The target was a DUF721 domain-containing protein from Candidatus Falkowbacteria.

Target sequence: MIYMQLFSDILSKYVKKTGLMKSVEASMVVEFVNSWFVAEWGEMMKTEAKAMSLKNDLLTIACMSSVAANEIKLREKLLLVTVNEKFGENTITHIKFML

Starting binder sequence: SPSPAERLARKLGTAEEFATHGRILTRLLQAEGAPPEDVRRAVEGLIEWAEEKQGVSADEIRRRLQ

A model of the two together, with the target as the first chain:
């Protein structure tokens, strides 16, 4: 049974497929990064930093302190490699930190 | 060639990832005005695809969505 065909048919009713799926993918990346913060630093990180958005290839991370921002910056290359291997090259190319 | 929806789904491999996809899809379809039946059918299609093509338990995905 081809459930992906039913899925695609429903999506075509509501939005241009490319636009909706880009929004879905951006949200998936943001959720992946937030899970990555917890995997790297533990549950306490939920109160210290949150990935807010991916707009084009710019990831915005809100940090509660400069300490949290610096901790993430020290592992920035690992974050970029991890995300871009999973979601494709150039998914994230730049990170904006908000304090 | 694969649809944008299939291309994204192929990047996922765990029940938690598919549940996250389902939650985001629900939110975005609702924002576009999709009636509840269409939202449900889309999410069920994704879940069944995950089991059929990626070998991820549909029951486990459903449990994480409840």
């Amino acid at each position: 049974m081809i459930y992906m065909q039913l899925f695609s048919d429903i999506l075509s009713k509501y939005v241009k497929k490319t636009g909706l799926m880009k929004s879905v993918e951006a949200s998936m990346v943001v959720e992946f990064v937030n899970s990555w913060f917890v995997a790297e630093w533990g549950e306490m990180m939920k109160t210290e930093a949150k990935a807010m958005s991916l707009k084009n290839d710019l990831l915005t991370i809100a940090c509660m302190s400069s300490v949290a921002a610096n901790e993430i910056k020290l592992r920035e290359k690992l974050l970029l490699v991890t995300v871009n291997e999973k979601f494709g090259e150039n998914t994230i190319t730049h990170i904006k930190f908000m304090l | 060639s694969p649809s944008p929806a299939e291309r994204l789904a192929r990047k996922l491999g765990t029940a938690e990832e598919f549940a996250t996809h389902g939650r985001i899809l629900t939110r975005l379809l609702q924002a576009e005005g999709a009636p509840p039946e269409d939202v449900r059918r889309a999410v069920e299609g994704l879940i069944e695809w995950a089991e059929e093509k990626q070998g991820v338990s549909a029951d486990e995905i459903r449990r994480r969505l409840q």

Nothing was measured at the bench: all structures and changes in binding described here are computed predictions.

## Trial 1: Leu29 and Glu48

The binder's Leu29 was mutated to His and Glu48 to Val. Leu29, in helix 2, had rested against the target's Leu11 and Tyr14, and Glu48, in helix 3, against the target's Tyr3. Predicted binding was far weaker, and the variant could not be placed reliably on the target. A polar imidazole may have suited the hydrophobic patch poorly, although either mutation could have been responsible.

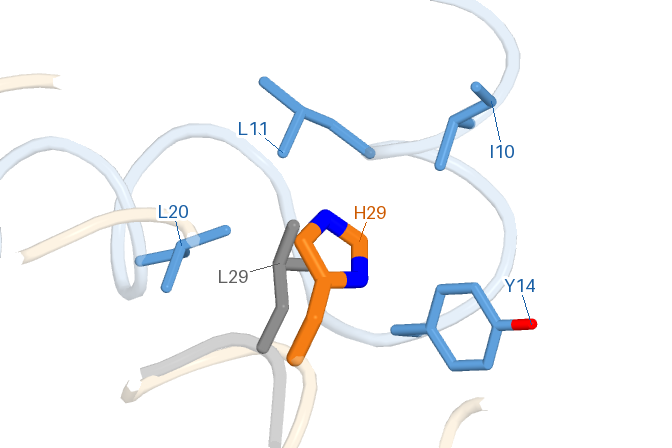
Leu29 to His, overlaid on the earlier pose, with the old side chain gray, the new one orange and target Ile10, Leu11, Tyr14 and Leu20 blue. Throughout, dashed lines are the polar contacts of just the one model drawn; the text follows the consensus of the predictions, so the two can differ.

## Trial 2: Thr20 and Gly45

This trial combined Thr20 to Ile with Gly45 to Tyr. Thr20, in helix 2, had touched the target's Met28 and Glu31, while Gly45, in helix 3, only grazed the target's Tyr3. The pair greatly underperformed in silico, leaving the binding geometry uncertain. A large ring in place of glycine could have crowded the target's N-terminal residues, but its effect was not separated from that of Ile20.

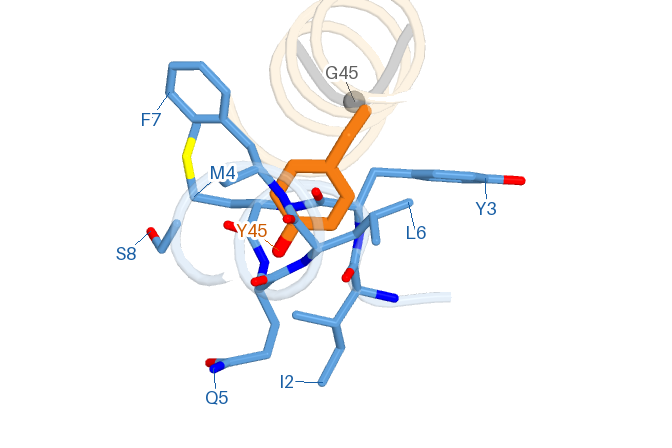
Gly45 to Tyr, overlaid on the earlier pose, beside target residues Ile2 through Ser8.

## Trial 3: Leu8 and Glu32

The mutations were Leu8 to Tyr in helix 1 and Glu32 to Ile in helix 2. Leu8 had sat among the target's Met21, Val24 and Glu25; Glu32 had brushed the target's Tyr14. The variant was predicted to bind much more weakly, and no dependable complex emerged. Since Leu8 was the more engaged residue, a poor fit of the rigid tyrosine ring was a plausible, unproven cause.

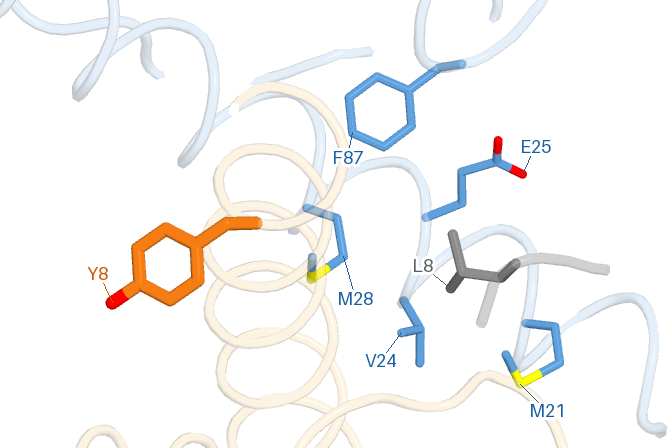
Leu8 to Tyr, overlaid on the earlier pose, with target Met21, Val24, Glu25, Met28 and Phe87.

## Trial 4: Lys11

Lys11 to Phe altered a helix 1 residue that had formed a salt bridge with the target's Glu25. It had also hydrogen-bonded through backbone atoms with the target's Lys86 and Phe87, and lain against the latter. The mutant was far inferior by the score and lacked a credible docked arrangement. Phenylalanine offers neither charge nor a side-chain hydrogen-bond donor, so the loss of this polar anchor was the likely reason.

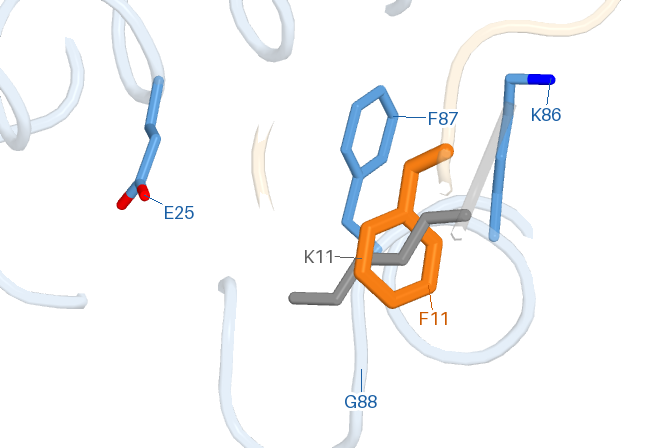
Lys11 to Phe, with target Glu25, Lys86, Phe87 and Gly88.

## Trial 5: Ile24 and Ala42

Binder Ile24 was changed to Tyr and Ala42 to Phe. From helix 2, Ile24 had met the target's Val24, Ser27 and Met28; from helix 3, Ala42 had met the target's Phe7 and Ile10. Computed binding weakened sharply, and the binder's placement became unreliable. Both positions already lay close against the target, so either aromatic ring may have been too large.

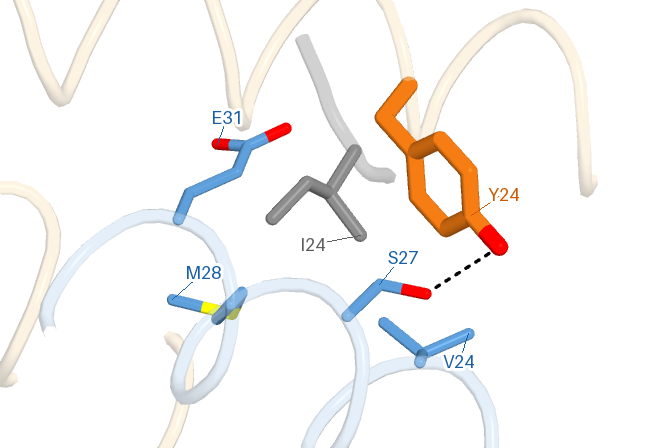
Ile24 to Tyr, with target Val24, Ser27, Met28 and Glu31.

## Trial 6: Ala42

Ala42 to Lys changed only the methyl group that had adjoined the target's Phe7 and Ile10. This variant was predicted to bind far more weakly, with no trustworthy model of the complex. A long, charged side chain probably fitted badly on that nonpolar surface. Taken with the phenylalanine variant, it suggested that position 42 had little room to spare.

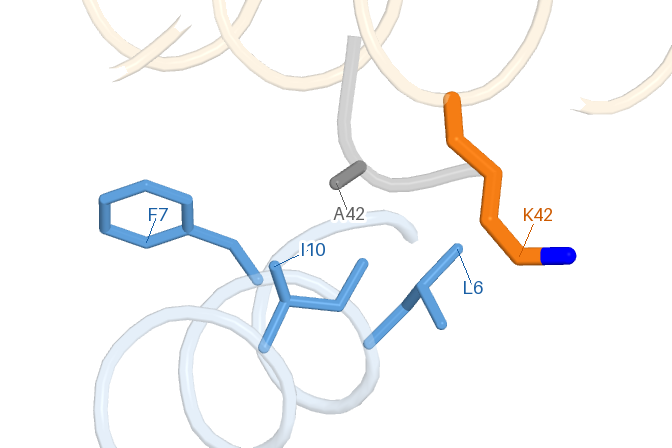
Ala42 to Lys, with target Leu6, Phe7 and Ile10.

## Trial 7: Glu17 and Ala34

Glu17 to Ala was paired with Ala34 to Ile. Glu17, in helix 2, had made a salt bridge with the target's Lys86, and Ala34, in the loop before helix 3, had leaned on the target's Tyr14. By the score the pair was markedly inferior, and its orientation on the target remained unresolved. Removal of the charge pair, crowding of the tyrosine by a branched side chain, or both could have explained this.

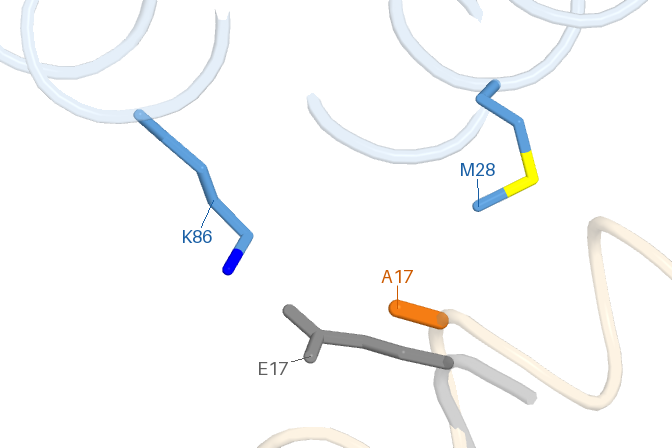
Glu17 to Ala, overlaid on the earlier pose, with target Met28 and Lys86.

## Trial 8: Gly45

Gly45 to Ala added a methyl group in helix 3, where glycine had made only glancing contact with the target's Tyr3. Predicted binding was stronger, and the variant replaced the starting design as the incumbent, the best so far. Ala45 reached the target's Phe7. Elsewhere, binder Trp49 and Glu52 gained contact with target Tyr3, and binder Glu6 with target Met4. The methyl probably filled a small gap, and alanine's greater helix propensity may also have steadied helix 3.

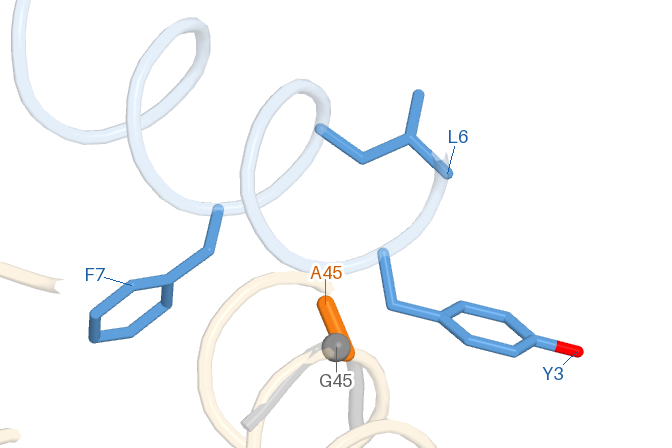
Gly45 to Ala, with target Tyr3, Leu6 and Phe7.

## Trial 9: His21 and Ile24

Helix 2 received two mutations, His21 to Phe and Ile24 to Val. His21 had touched only the target's Met28, and Ile24 the target's Val24, Ser27 and Met28. The variant outperformed the incumbent in silico by a wide margin, and both mutations were carried forward.

Phe21 nestled among the target's Phe7, Met21, Val24 and Met28, whereas the shorter binder Val24 retained only target Val24. Binder Leu8 shifted from target Met21 to Met28, and binder Ser3 gained a hydrogen bond to target Ser8. Exchanging a polar ring for a nonpolar one in this hydrophobic cluster was an appealing explanation, though the trial did not isolate it.

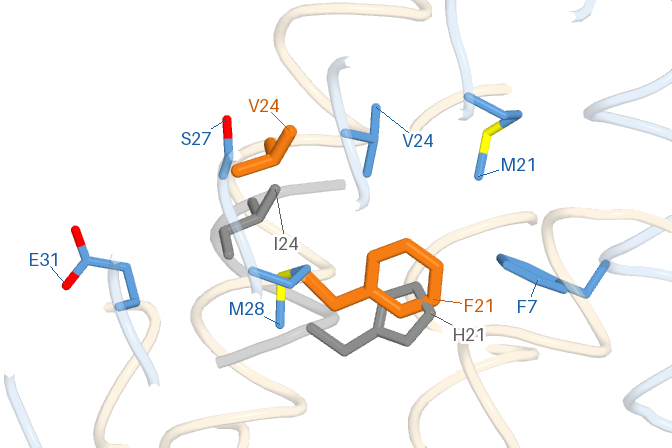
His21 to Phe and Ile24 to Val, with target Phe7, Met21, Val24, Ser27, Met28 and Glu31.

## Trial 10: Ala45

Ala45 to Gly removed a methyl group that by now rested on the target's Leu6 and Phe7. The revertant was predicted to bind more weakly, so alanine stayed. Glycine merely skimmed the target's Tyr3, Met4 and Phe7. Alanine had thus been preferred over glycine in two backgrounds, supporting the idea that it filled space or stabilized the helix.

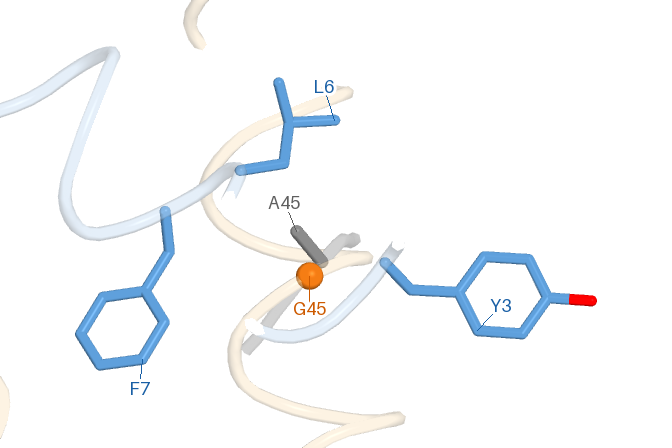
Ala45 to Gly, with target Tyr3, Leu6 and Phe7.

## Trial 11: Leu12 and Leu46

Leu12 to Met and Leu46 to Phe were made together. Leu12, in the loop after helix 1, had contacted the target's Met28, and Leu46, in helix 3, the target's Phe7. Predicted binding was much weaker. Both new residues kept those partners, although binder Leu8 lost target Met28, binder Leu28 lost target Val15, and the Ser3 hydrogen bond disappeared. The contacts did not clearly account for so large a decline.

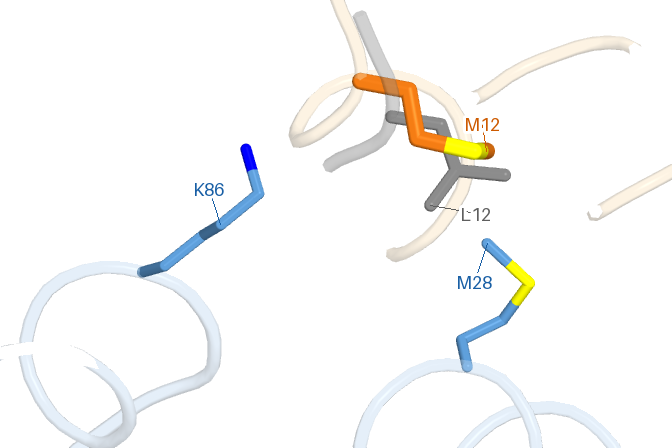
Leu12 to Met, with target Met28 and Lys86.

## Trial 12: Leu28

Leu28 to His replaced a helix 2 side chain that had lain against the target's Val15 and Leu20. Predicted binding was essentially unchanged, and the incumbent stood. His28 kept target Leu20, gave up Val15, reached Ser23 and Val24, and hydrogen-bonded to Ser27. Binder Phe21 meanwhile lost target Met21. With target serines nearby, this site apparently accepted a polar ring, the new interactions roughly offsetting those lost.

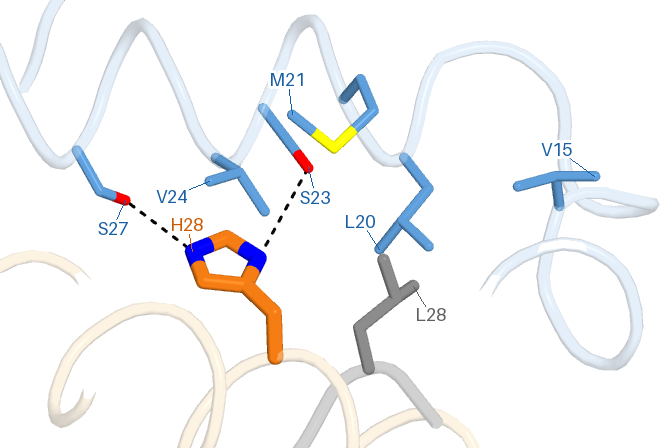
Leu28 to His, with target Val15, Leu20, Met21, Ser23, Val24 and Ser27.

## Trial 13: Glu17 and Ala45

Glu17 to Ala was now combined with Ala45 to Leu. The glutamate had paired with the target's Lys86, and the alanine had touched the target's Leu6 and Phe7. The variant underperformed badly in silico.

Leu45 kept both partners and added target Tyr3, and binder Arg23 and Arg27 formed salt bridges with target Glu31. However, target Lys86 lost both its salt bridge and its backbone hydrogen bond with binder Lys11, and binder Phe21 parted from target Phe7 and Met21. The missing charge may have loosened the interface, or the leucine may have wedged it apart.

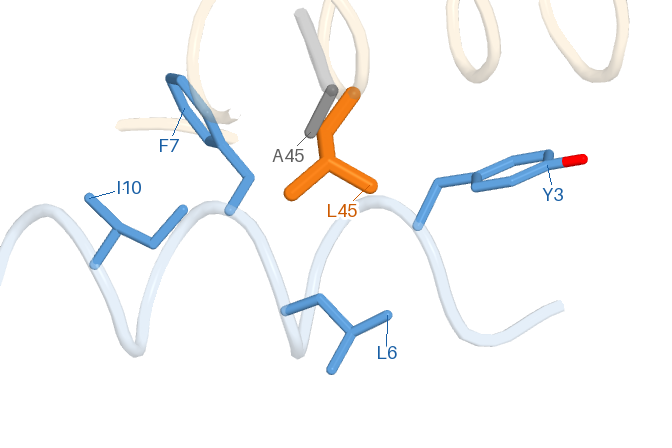
Ala45 to Leu, with target Tyr3, Leu6, Phe7 and Ile10.

## Trial 14: Leu28 and Ile47

Leu28 to His returned alongside Ile47 to Pro. Leu28 had touched the target's Val15 and Leu20, while Ile47, in helix 3, had no persistent target partner. This design was predicted to bind more tightly and became the incumbent with both mutations.

His28 lay against the target's Ser23, Val24 and Ser27, hydrogen-bonding to the last, and binder Val24 regained target Ser27 and Met28. Pro47 made no lasting contact. Because His28 alone had been neutral, the gain seemed to require the proline, at least in this pairing. Proline often bends a helix and might have adjusted the fit, but the contacts did not reveal how.

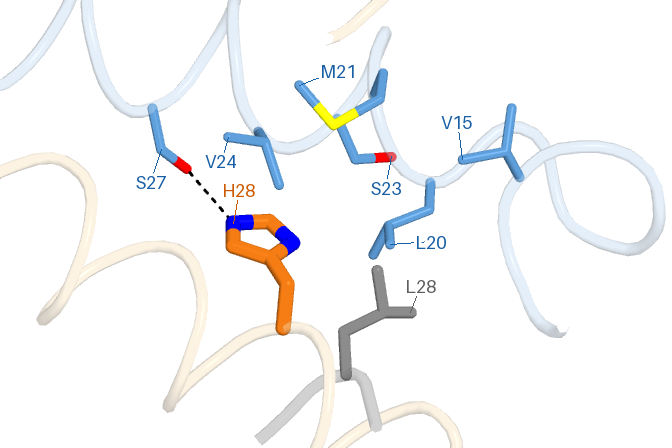
Leu28 to His, with target Val15, Leu20, Met21, Ser23, Val24 and Ser27.

## Trial 15: Val24

Binder Val24 to Ile restored the original residue where valine had been touching the target's Val24, Ser27 and Met28. By the score the two designs were comparable, and valine was retained. Isoleucine extended to target Glu31, while binder His28 lost its close packing with target Ser27. Either branched side chain seemed adequate, hinting that the earlier large gain owed more to position 21.

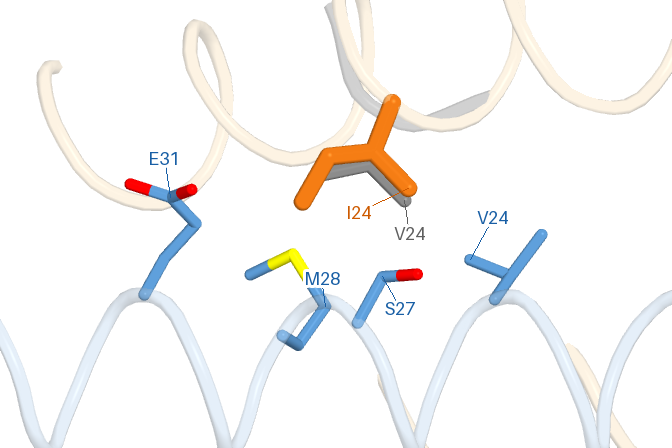
Val24 to Ile, with target Val24, Ser27, Met28 and Glu31.

## Trial 16: Leu25

Leu25 to Lys put a charge on helix 2 where leucine had met the target's Phe7 and Leu11. Computed binding became far weaker. Lysine still reached both residues, but binder Phe21 lost target Met21 and binder Asp38 lost target Ile10. The likely cost was stripping water from an ammonium group in hydrophobic surroundings, with no acidic partner to compensate.

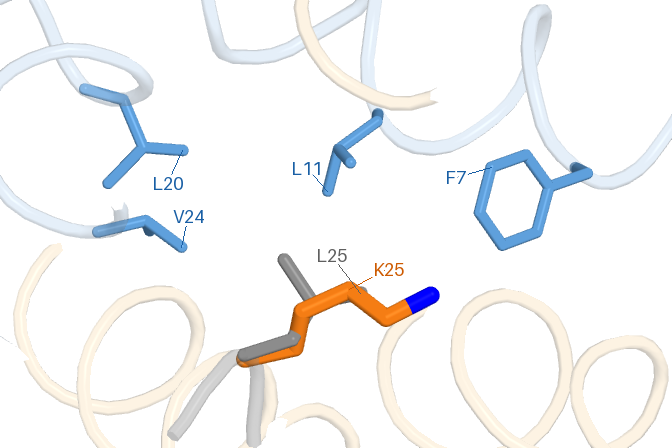
Leu25 to Lys, with target Phe7, Leu11, Leu20 and Val24.

## Trial 17: Leu29 and Glu44

The mutations were Leu29 to Asn and Glu44 to Lys. Leu29 had been seated against the target's Tyr14 and Leu20; Glu44, in helix 3, had no regular target contact. The result was far inferior by the score. Asn29 scarcely reached those partners, Lys44 found none, and binder Leu25 lost target Phe7. As in the His29 variant, loss of hydrophobic packing was plausible, although the charge reversal at position 44 could have contributed.

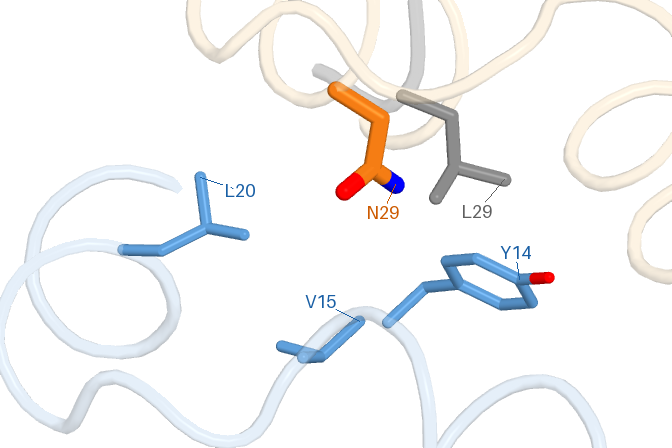
Leu29 to Asn, with target Tyr14, Val15 and Leu20.

## Trial 18: Phe21

Phe21 to Leu exchanged the ring lying among the target's Phe7, Met21, Val24 and Met28 for an aliphatic side chain. The variant performed about as well as the incumbent in silico and did not displace it. Leu21 kept only target Met28, which binder Leu8 lost. The tolerance of so much lost contact suggested that nonpolar character mattered more here than the ring's reach.

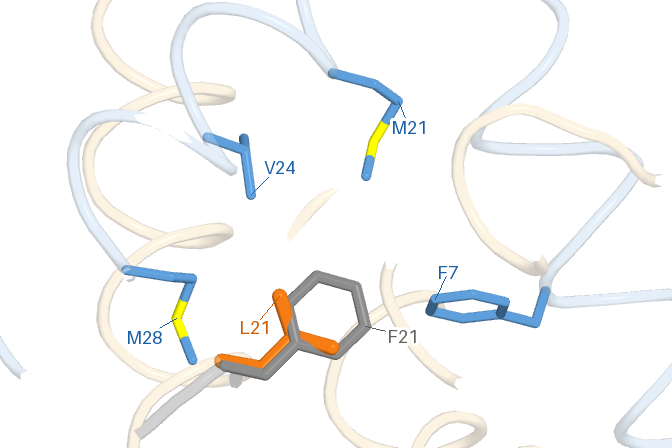
Phe21 to Leu, with target Phe7, Met21, Val24 and Met28.

## The final design

The best design came from trial 14 and carried His21 to Phe, Ile24 to Val, Leu28 to His, Gly45 to Ala and Ile47 to Pro. It was predicted to bind far more tightly than the starting design, with a confidently modelled interface.

Final binder sequence: SPSPAERLARKLGTAEEFATFGRVLTRHLQAEGAPPEDVRRAVEALPEWAEEKQGVSADEIRRRLQ

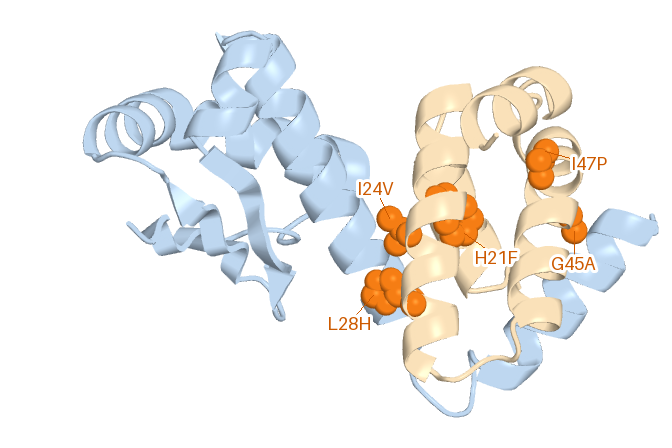
The final complex, with the target pale blue, the binder pale orange and the mutated side chains as orange spheres.

The predictions favored a binder that covered the target's hydrophobic surface around Phe7, Leu11, Tyr14, Leu20, Met21, Val24 and Met28. On the binder, that meant Phe or Leu at position 21, Val or Ile at 24 and Leu at 25, with leucines probably best kept at 8 and 29. Alanine was preferred at 42 and 45, facing the target's Leu6, Phe7 and Ile10. Position 28 accepted Leu or His, and Pro47 helped alongside His28 for reasons that remained unclear.

Among the polar contacts, the predictions favored keeping binder Lys11 against target Glu25 and, less certainly, binder Glu17 against target Lys86. They argued most directly against lysine at 25 or 42, an aromatic replacement for Lys11, and glycine at 45. Polar residues at 29 and bulkier ones at 8, 24, 42 or 45 also looked best avoided, though that evidence came largely from paired mutations.